The target is a Clan AA aspartic protease from Ferruginibacter sp.

Target sequence: MGLTYATVELAYQYDEYKNEEGLLPFNEIRKWSGQFMIDTGAIRMAINEEIKEKPGLKKAIMMNVALADGSIEQAELVGGIRVRFGDRICYTDAFVLPGANEPLLGAIPLQGMDLVLIPSENKLEYNPKHPDGALFSLK

The binder is a helical miniprotein of 71 residues, starting as: MTELEEFEKMLRELVKDLAEEDGYEDVDEDDIEFTDEELEQAYQLFENSKNLSEFWFFVFKLAFKFMKKNQ

Folding the sequences together gives this model.
Amino acid sequence: MGLTYATVELAYQYDEYKNEEGLLPFNEIRKWSGQFMIDTGAIRMAINEEIKEKPGLKKAIMMNVALADGSIEQAELVGGIRVRFGDRICYTDAFVLPGANEPLLGAIPLQGMDLVLIPSENKLEYNPKHPDGALFSLK
Amino acid sequence: MTELEEFEKMLRELVKDLAEEDGYEDVDEDDIEFTDEELEQAYQLFENSKNLSEFWFFVFKLAFKFMKKNQ
Repeated sequence: MGLTYATVELAYQYDEYKNEEGLLPFNEIRKWSGQFMIDTGAIRMAINEEIKEKPGLKKAIMMNVALADGSIEQAELVGGIRVRFGDRICYTDAFVLPGANEPLLGAIPLQGMDLVLIPSENKLEYNPKHPDGALFSLK
Repeated sequence: MTELEEFEKMLRELVKDLAEEDGYEDVDEDDIEFTDEELEQAYQLFENSKNLSEFWFFVFKLAFKFMKKNQ
């Protein structure tokens, strides 16, 4: 079974909120698109420092996280992110990985966008039970 | 400092940072006030969510309320 990648768009949710309030034009909403590794073993999305800065994702908090070995460390968490794959979206947060680590798309955004991994085809697709679309969530 | 007091300080910093991003200069954290209900709701969203998206949206609303009050 090989590694699966998908291209997704990130947008800064605060810019979208300002647009809804009439304070920011739609074409000024900060966005970035790029390749993410699909990691069904991860819960949260992960980005790196470069991606954090591109769509203006500078609002961060520190959280305690449990690592695979059971230890607890603090990690930087960035929220207020809209994620888009095709015409599916979700709103979520992401851990910030140090350096140029490869960004990961975990279970939360996969479920929030109603996507499935097809390992035999190395491919991310819309959930076949809902082929015509998912309900968009503002959560 | 208690856990709630530490949380409130963090929440003030987030609202301050958003206001400064929008061009408000020299924002004083002490001018950023939350009702008891707002603080409790923000705390519940922060503590009870695997995905903090609802927390972040609530923070954005608090920031917007602050900025409208100070226009």

The site on the target includes a helix bearing Y14, Y17, K18 and E21, strands bearing Y12, I61 and Y91, and loop residues L23, R30, K59, G79 and D93. All structures and binding effects here come from computation, not experiment.

Each mutant is built on the template, the best design so far. Substitutions are always in the binder, and the residues they contact are the target's.

## Mutant 1

What follows from E to D at position 21, S to A at 53, F to I at 60 and F to Y at 64? Binder E21 contacts Y12, R30 and K59, S53 touches Y91, and both phenylalanines lie against Y17 and its neighbours.

Result: Predicted affinity rises, and this becomes the template. Binder D21 keeps Y12 and R30 but trades K59 for K58, while Y64 adds K18. Broader packing may help, though no single substitution can be credited.

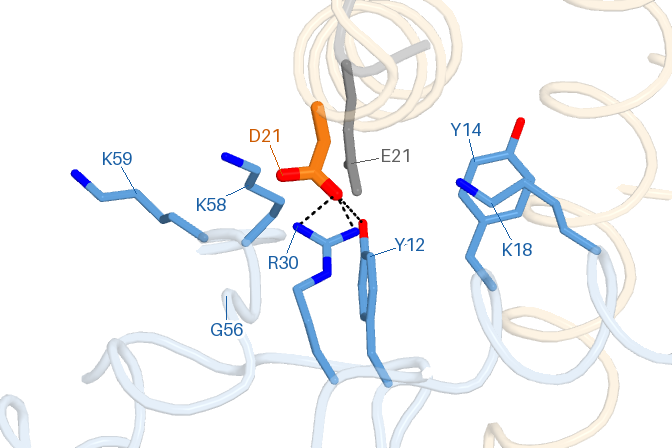
E to D at position 21 near target Y12, R30, K58 and K59, with the old side chain gray, the new orange and target residues blue. Dashes in these pictures mark polar contacts in a single prediction; the text goes by what most predictions agree on, which may be fewer bonds.

## Mutant 2

Binder S49 sits in a loop without a lasting partner. What does S to Q at position 49 do?

Result: Predicted affinity is about the same, and the template stays. Glutamine finds no steady partner either, which probably explains it.

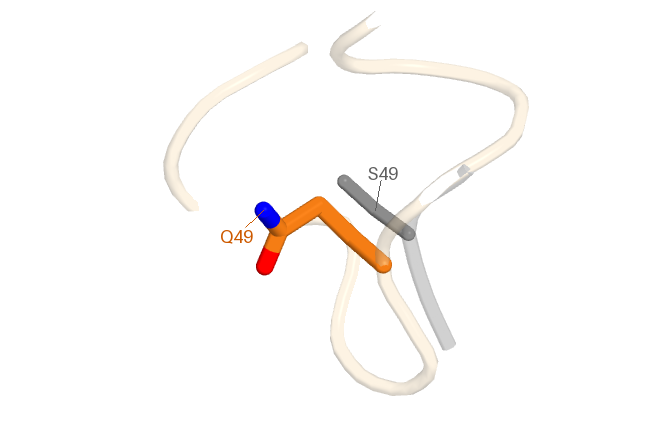
S to Q at position 49, with no target residue close enough to draw.

## Mutant 3

In the first helix, binder L14 rests against A60. How does L to F at position 14 fare?

Result: The mutant greatly underperforms in silico. Phenylalanine still meets A60, but binder L18 and D21 stop packing against Y12, suggesting that the bulky ring disturbs the helix's fit.

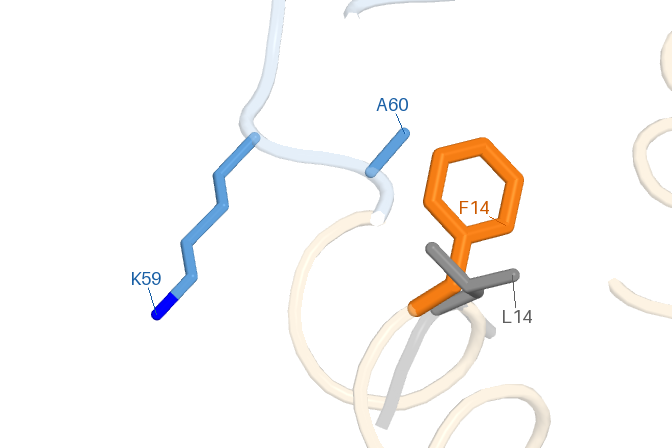
L to F at position 14, beside target K59 and A60.

## Mutant 4

What about L to K at position 18, D to L at 22, N to Q at 51 and A to S at 63? Binder L18 touches Y12 and Y14, D22 bonds with Y14 and target K18, N51 grazes I108, and A63 meets Y14.

Result: The modelled interaction gets much weaker. The binder shifts, and although its new lysine hydrogen-bonds to Y12, position 22 loses its hydrogen bond and salt bridge, and 51 and 63 disengage. These losses may all contribute.

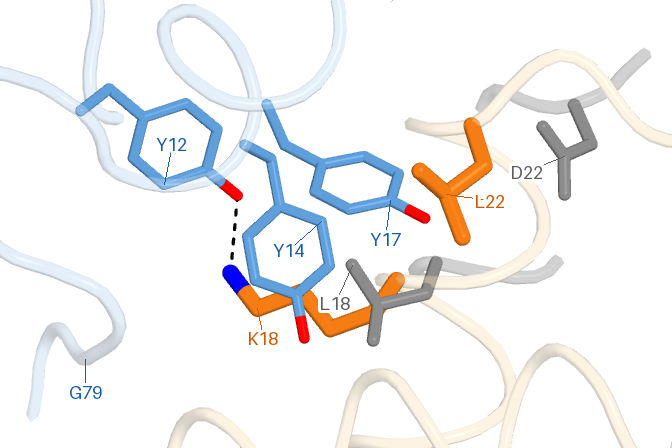
L to K at position 18 and D to L at 22 near target Y12 and Y14, with the old binder overlaid on the new pose.

## Mutant 5

Take K to N at position 50, W to M at 56, I to L at 60 and K to Q at 61. Binder K50 brushes R44, W56 contacts A60, L77, G79 and D93, and I60 and K61 share Y17. What happens?

Result: Predicted affinity falls sharply. The binder cannot be placed reliably, so its new contacts are unknown. Losing the large tryptophan ring is one plausible cause.

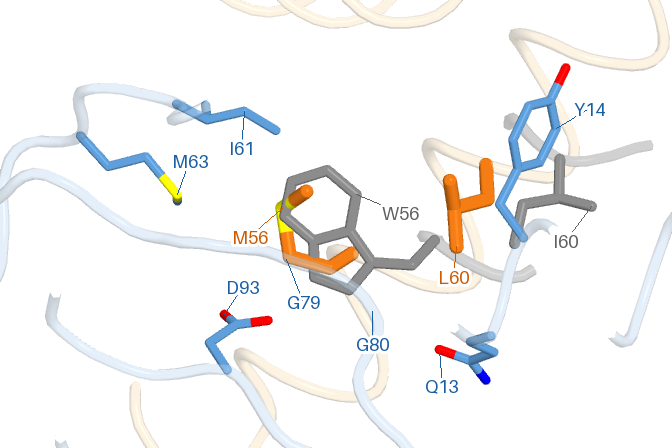
W to M at position 56 and I to L at 60, near target Y14, I61, G79 and D93.

## Mutant 6

Binder L18 lies against Y12 and Y14. What is the effect of L to Y at position 18?

Result: This mutant outperforms the template in silico and replaces it. Tyrosine keeps both partners and adds K59, which also gains a backbone hydrogen bond with binder D17. The ring probably spans the two tyrosines and the lysine's hydrocarbon stem better than leucine.

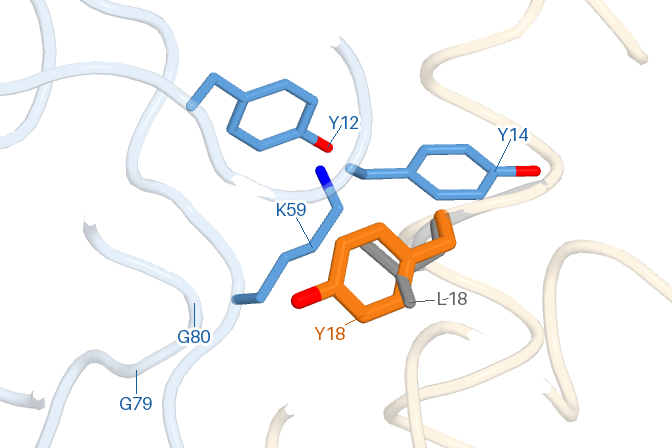
L to Y at position 18, among target Y12, Y14 and K59.

## Mutant 7

Binder Y18 now touches Y12, Y14 and K59. What comes of Y to A at position 18?

Result: Predicted affinity is lower. Alanine reaches only Y14, and binder D17 loses its hydrogen bond to K59. A methyl group seems too small for this space.

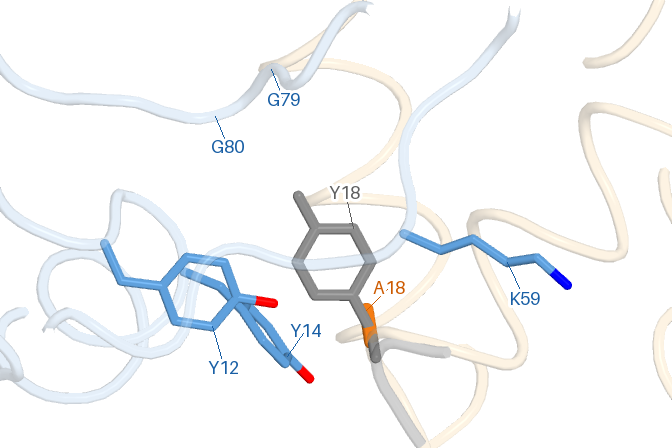
Y to A at position 18, among target Y12, Y14 and K59.

## Mutant 8

Early in the third helix, binder A53 just grazes Y91. How does A to F at position 53 compare?

Result: The modelled interaction gets weaker. Phenylalanine packs against Y91 and L138, so the contacts alone do not explain the decline.

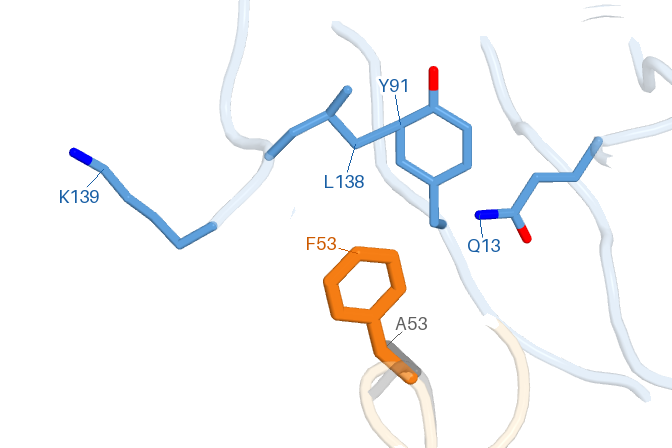
A to F at position 53, near target Y91 and L138.

## Mutant 9

What happens with Y to L at position 18, S to T at 49, Y to R at 64 and M to K at 67? Binder Y18 touches Y12, Y14 and K59, S49 is free, Y64 covers target Y17, K18, E21 and L23, and M67 meets L23.

Result: Predicted affinity is far lower. Arginine forms a salt bridge with target E21, but positions 64 and 67 both release L23, and 18 loses Y12. Undoing mutant 6 probably accounts for part of the drop.

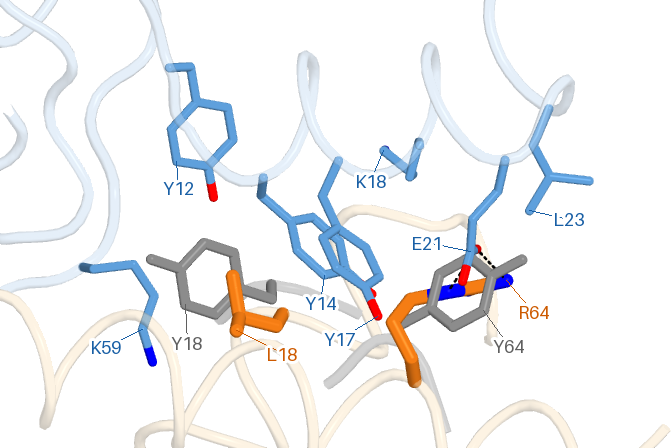
Y to R at position 64 and Y to L at 18, near target Y12, Y14, Y17 and E21.

## Mutant 10

Consider D to E at positions 17 and 21, L to F at 52 and A to V at 53. Binder D17 contacts K59, D21 bonds with Y12, R30 and K59, L52 skims R44, L77 and D93, and A53 skims Y91. Which way does the prediction go?

Result: The mutant underperforms in silico. Binder F52 packs against M63 and L77, and V53 against Y91. The salt bridges survive, but the longer acids lose the hydrogen bonds to K59 and Y12, which may outweigh that packing.

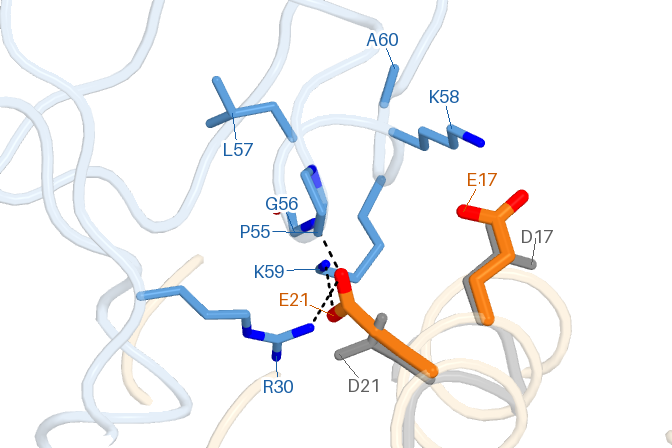
D to E at positions 21 and 17, near target R30, K58 and K59.

## Mutant 11

Binder S49 still lacks a steady partner. What does S to Q at position 49 do on the current template?

Result: Predicted affinity hardly moves, so serine stays. Glutamine now touches M63 and makes a backbone hydrogen bond with R44, apparently for little net gain.

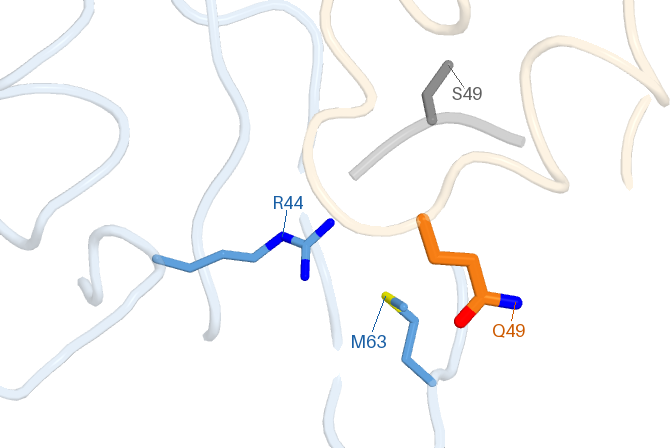
S to Q at position 49 near target R44 and M63, with the old binder overlaid on the new pose.

## Mutant 12

Binder D17 leans on K59 and shares a backbone hydrogen bond with it. What follows from D to G at position 17?

Result: The modelled interaction is essentially unchanged, and the template is kept. Glycine gives up the packing but retains the hydrogen bond, suggesting that the side chain contributes little.

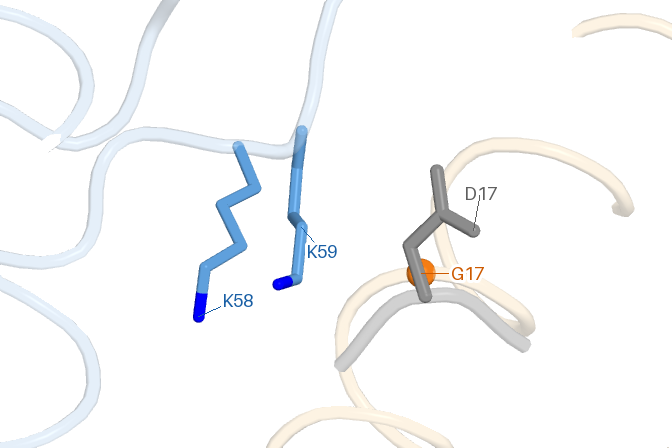
D to G at position 17, beside target K58 and K59.

## Mutant 13

How do D to Q at position 17, D to N at 21, K to F at 61 and Y to R at 64 fare together? Binder D17 touches K59, D21 bonds with Y12, R30 and K59, and K61 and Y64 lie on the helix at Y17.

Result: Predicted affinity falls steeply. No dependable pose emerges, so lost charge pairing at 21 and lost ring packing at 64 are only possible explanations.

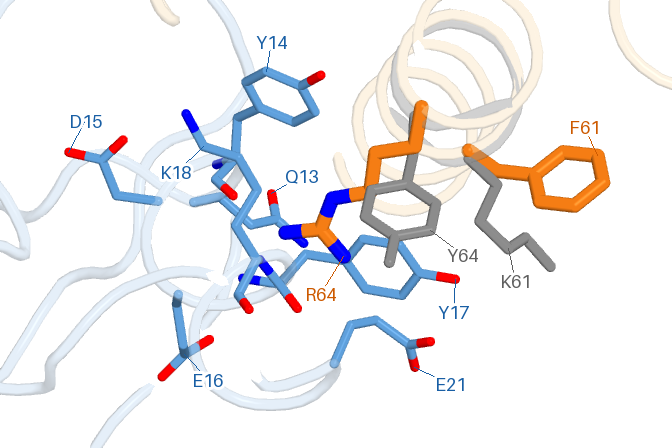
Y to R at position 64 and K to F at 61 near target Y17 and E21, with the mutant overlaid on the template's pose.

## Mutant 14

Binder W56 sits against I61, G79 and D93, hydrogen-bonding to the last. What does W to T at position 56 do?

Result: The modelled interaction gets far weaker. Threonine touches only G79, and binder M10 also loses I61. The short side chain probably cannot replace an indole, which both covers nonpolar surface and donates a hydrogen bond.

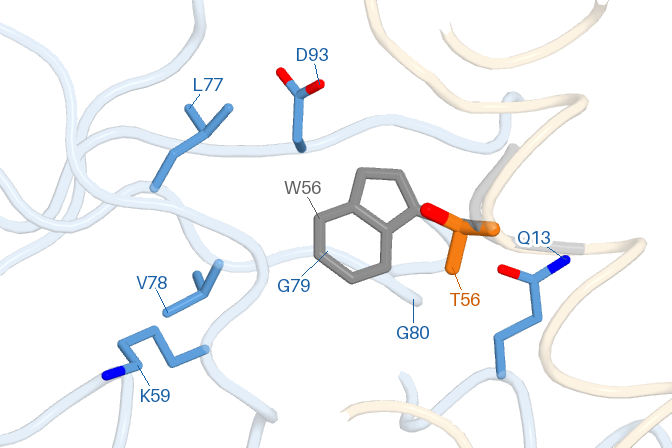
W to T at position 56, near target L77, G79 and D93.

## Mutant 15

Binder Y64 covers target Y17, K18, E21 and L23. What is the effect of Y to K at position 64?

Result: The mutant underperforms in silico by a wide margin. Lysine keeps Y17 and forms a salt bridge with target E21, but binder K61, A63 and M67 lose their packing. The ring appears to seat this end of the helix as a charge pair cannot.

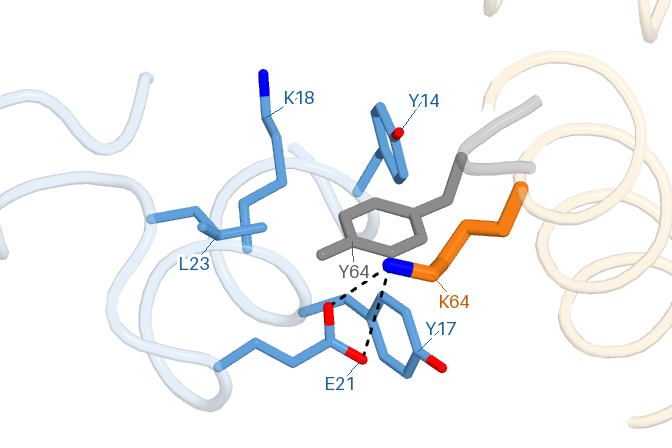
Y to K at position 64, near target Y17, K18, E21 and L23.

## Mutant 16

Binder F57 rests on Y17. How does F to Y at position 57 compare?

Result: Predicted affinity stays roughly level, and phenylalanine is retained. Tyrosine meets Y17 too, so the added hydroxyl seems to matter little.

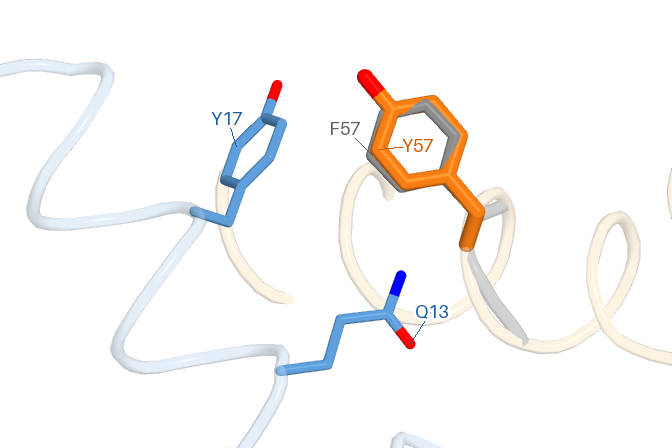
F to Y at position 57, beside target Q13 and Y17.

## Mutant 17

Binder D21 hydrogen-bonds to Y12 and forms salt bridges with R30 and K59. What comes of D to L at position 21?

Result: Predicted affinity is much lower. Leucine touches Y12 and K58 but makes none of those bonds, and binder Y18 loses K59. This basic patch likely needs a negative partner.

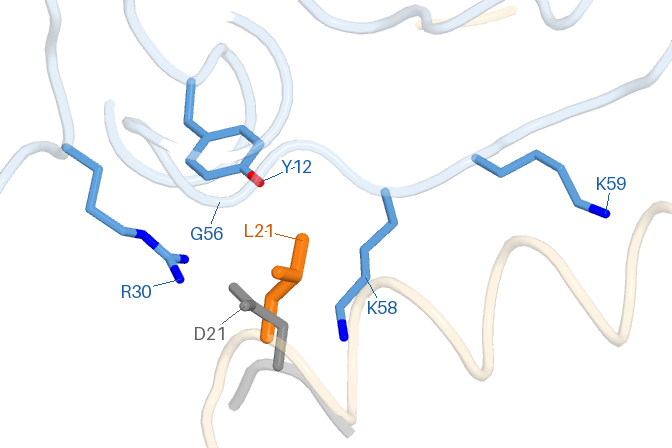
D to L at position 21, near target Y12, R30, K58 and K59.

## What the target wants

Mutant 6 is the best design, with predicted affinity far higher than at the start. It carries mutant 1's four substitutions plus L to Y at position 18.

Final sequence: MTELEEFEKMLRELVKDYAEDDGYEDVDEDDIEFTDEELEQAYQLFENSKNLAEFWFFVIKLAYKFMKKNQ

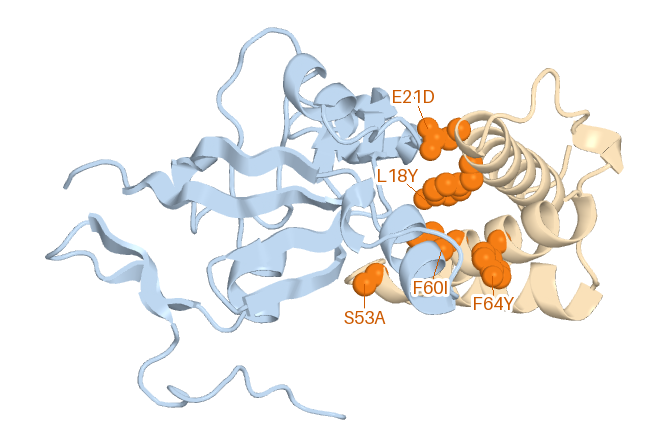
The final complex, with the target pale blue, the binder pale orange and side chains that differ from the start as orange spheres.

On the binder's first helix, the predictions favor tyrosine at 18, spanning target Y12, Y14 and K59, and aspartate at 21, facing Y12, R30 and K59. On the third, they favor tryptophan at 56, against target I61, G79 and D93, and an aromatic ring at 64, over Y17 and L23. Binder D22 and I60 also meet the target helix, though neither is varied alone.

Binder positions 17, 49 and 57 tolerate the single substitutions tried. The predictions argue against phenylalanine at 14 or 53, shrinking 18 or 56, removing the acid at 21, and trading the ring at 64 for a positive charge.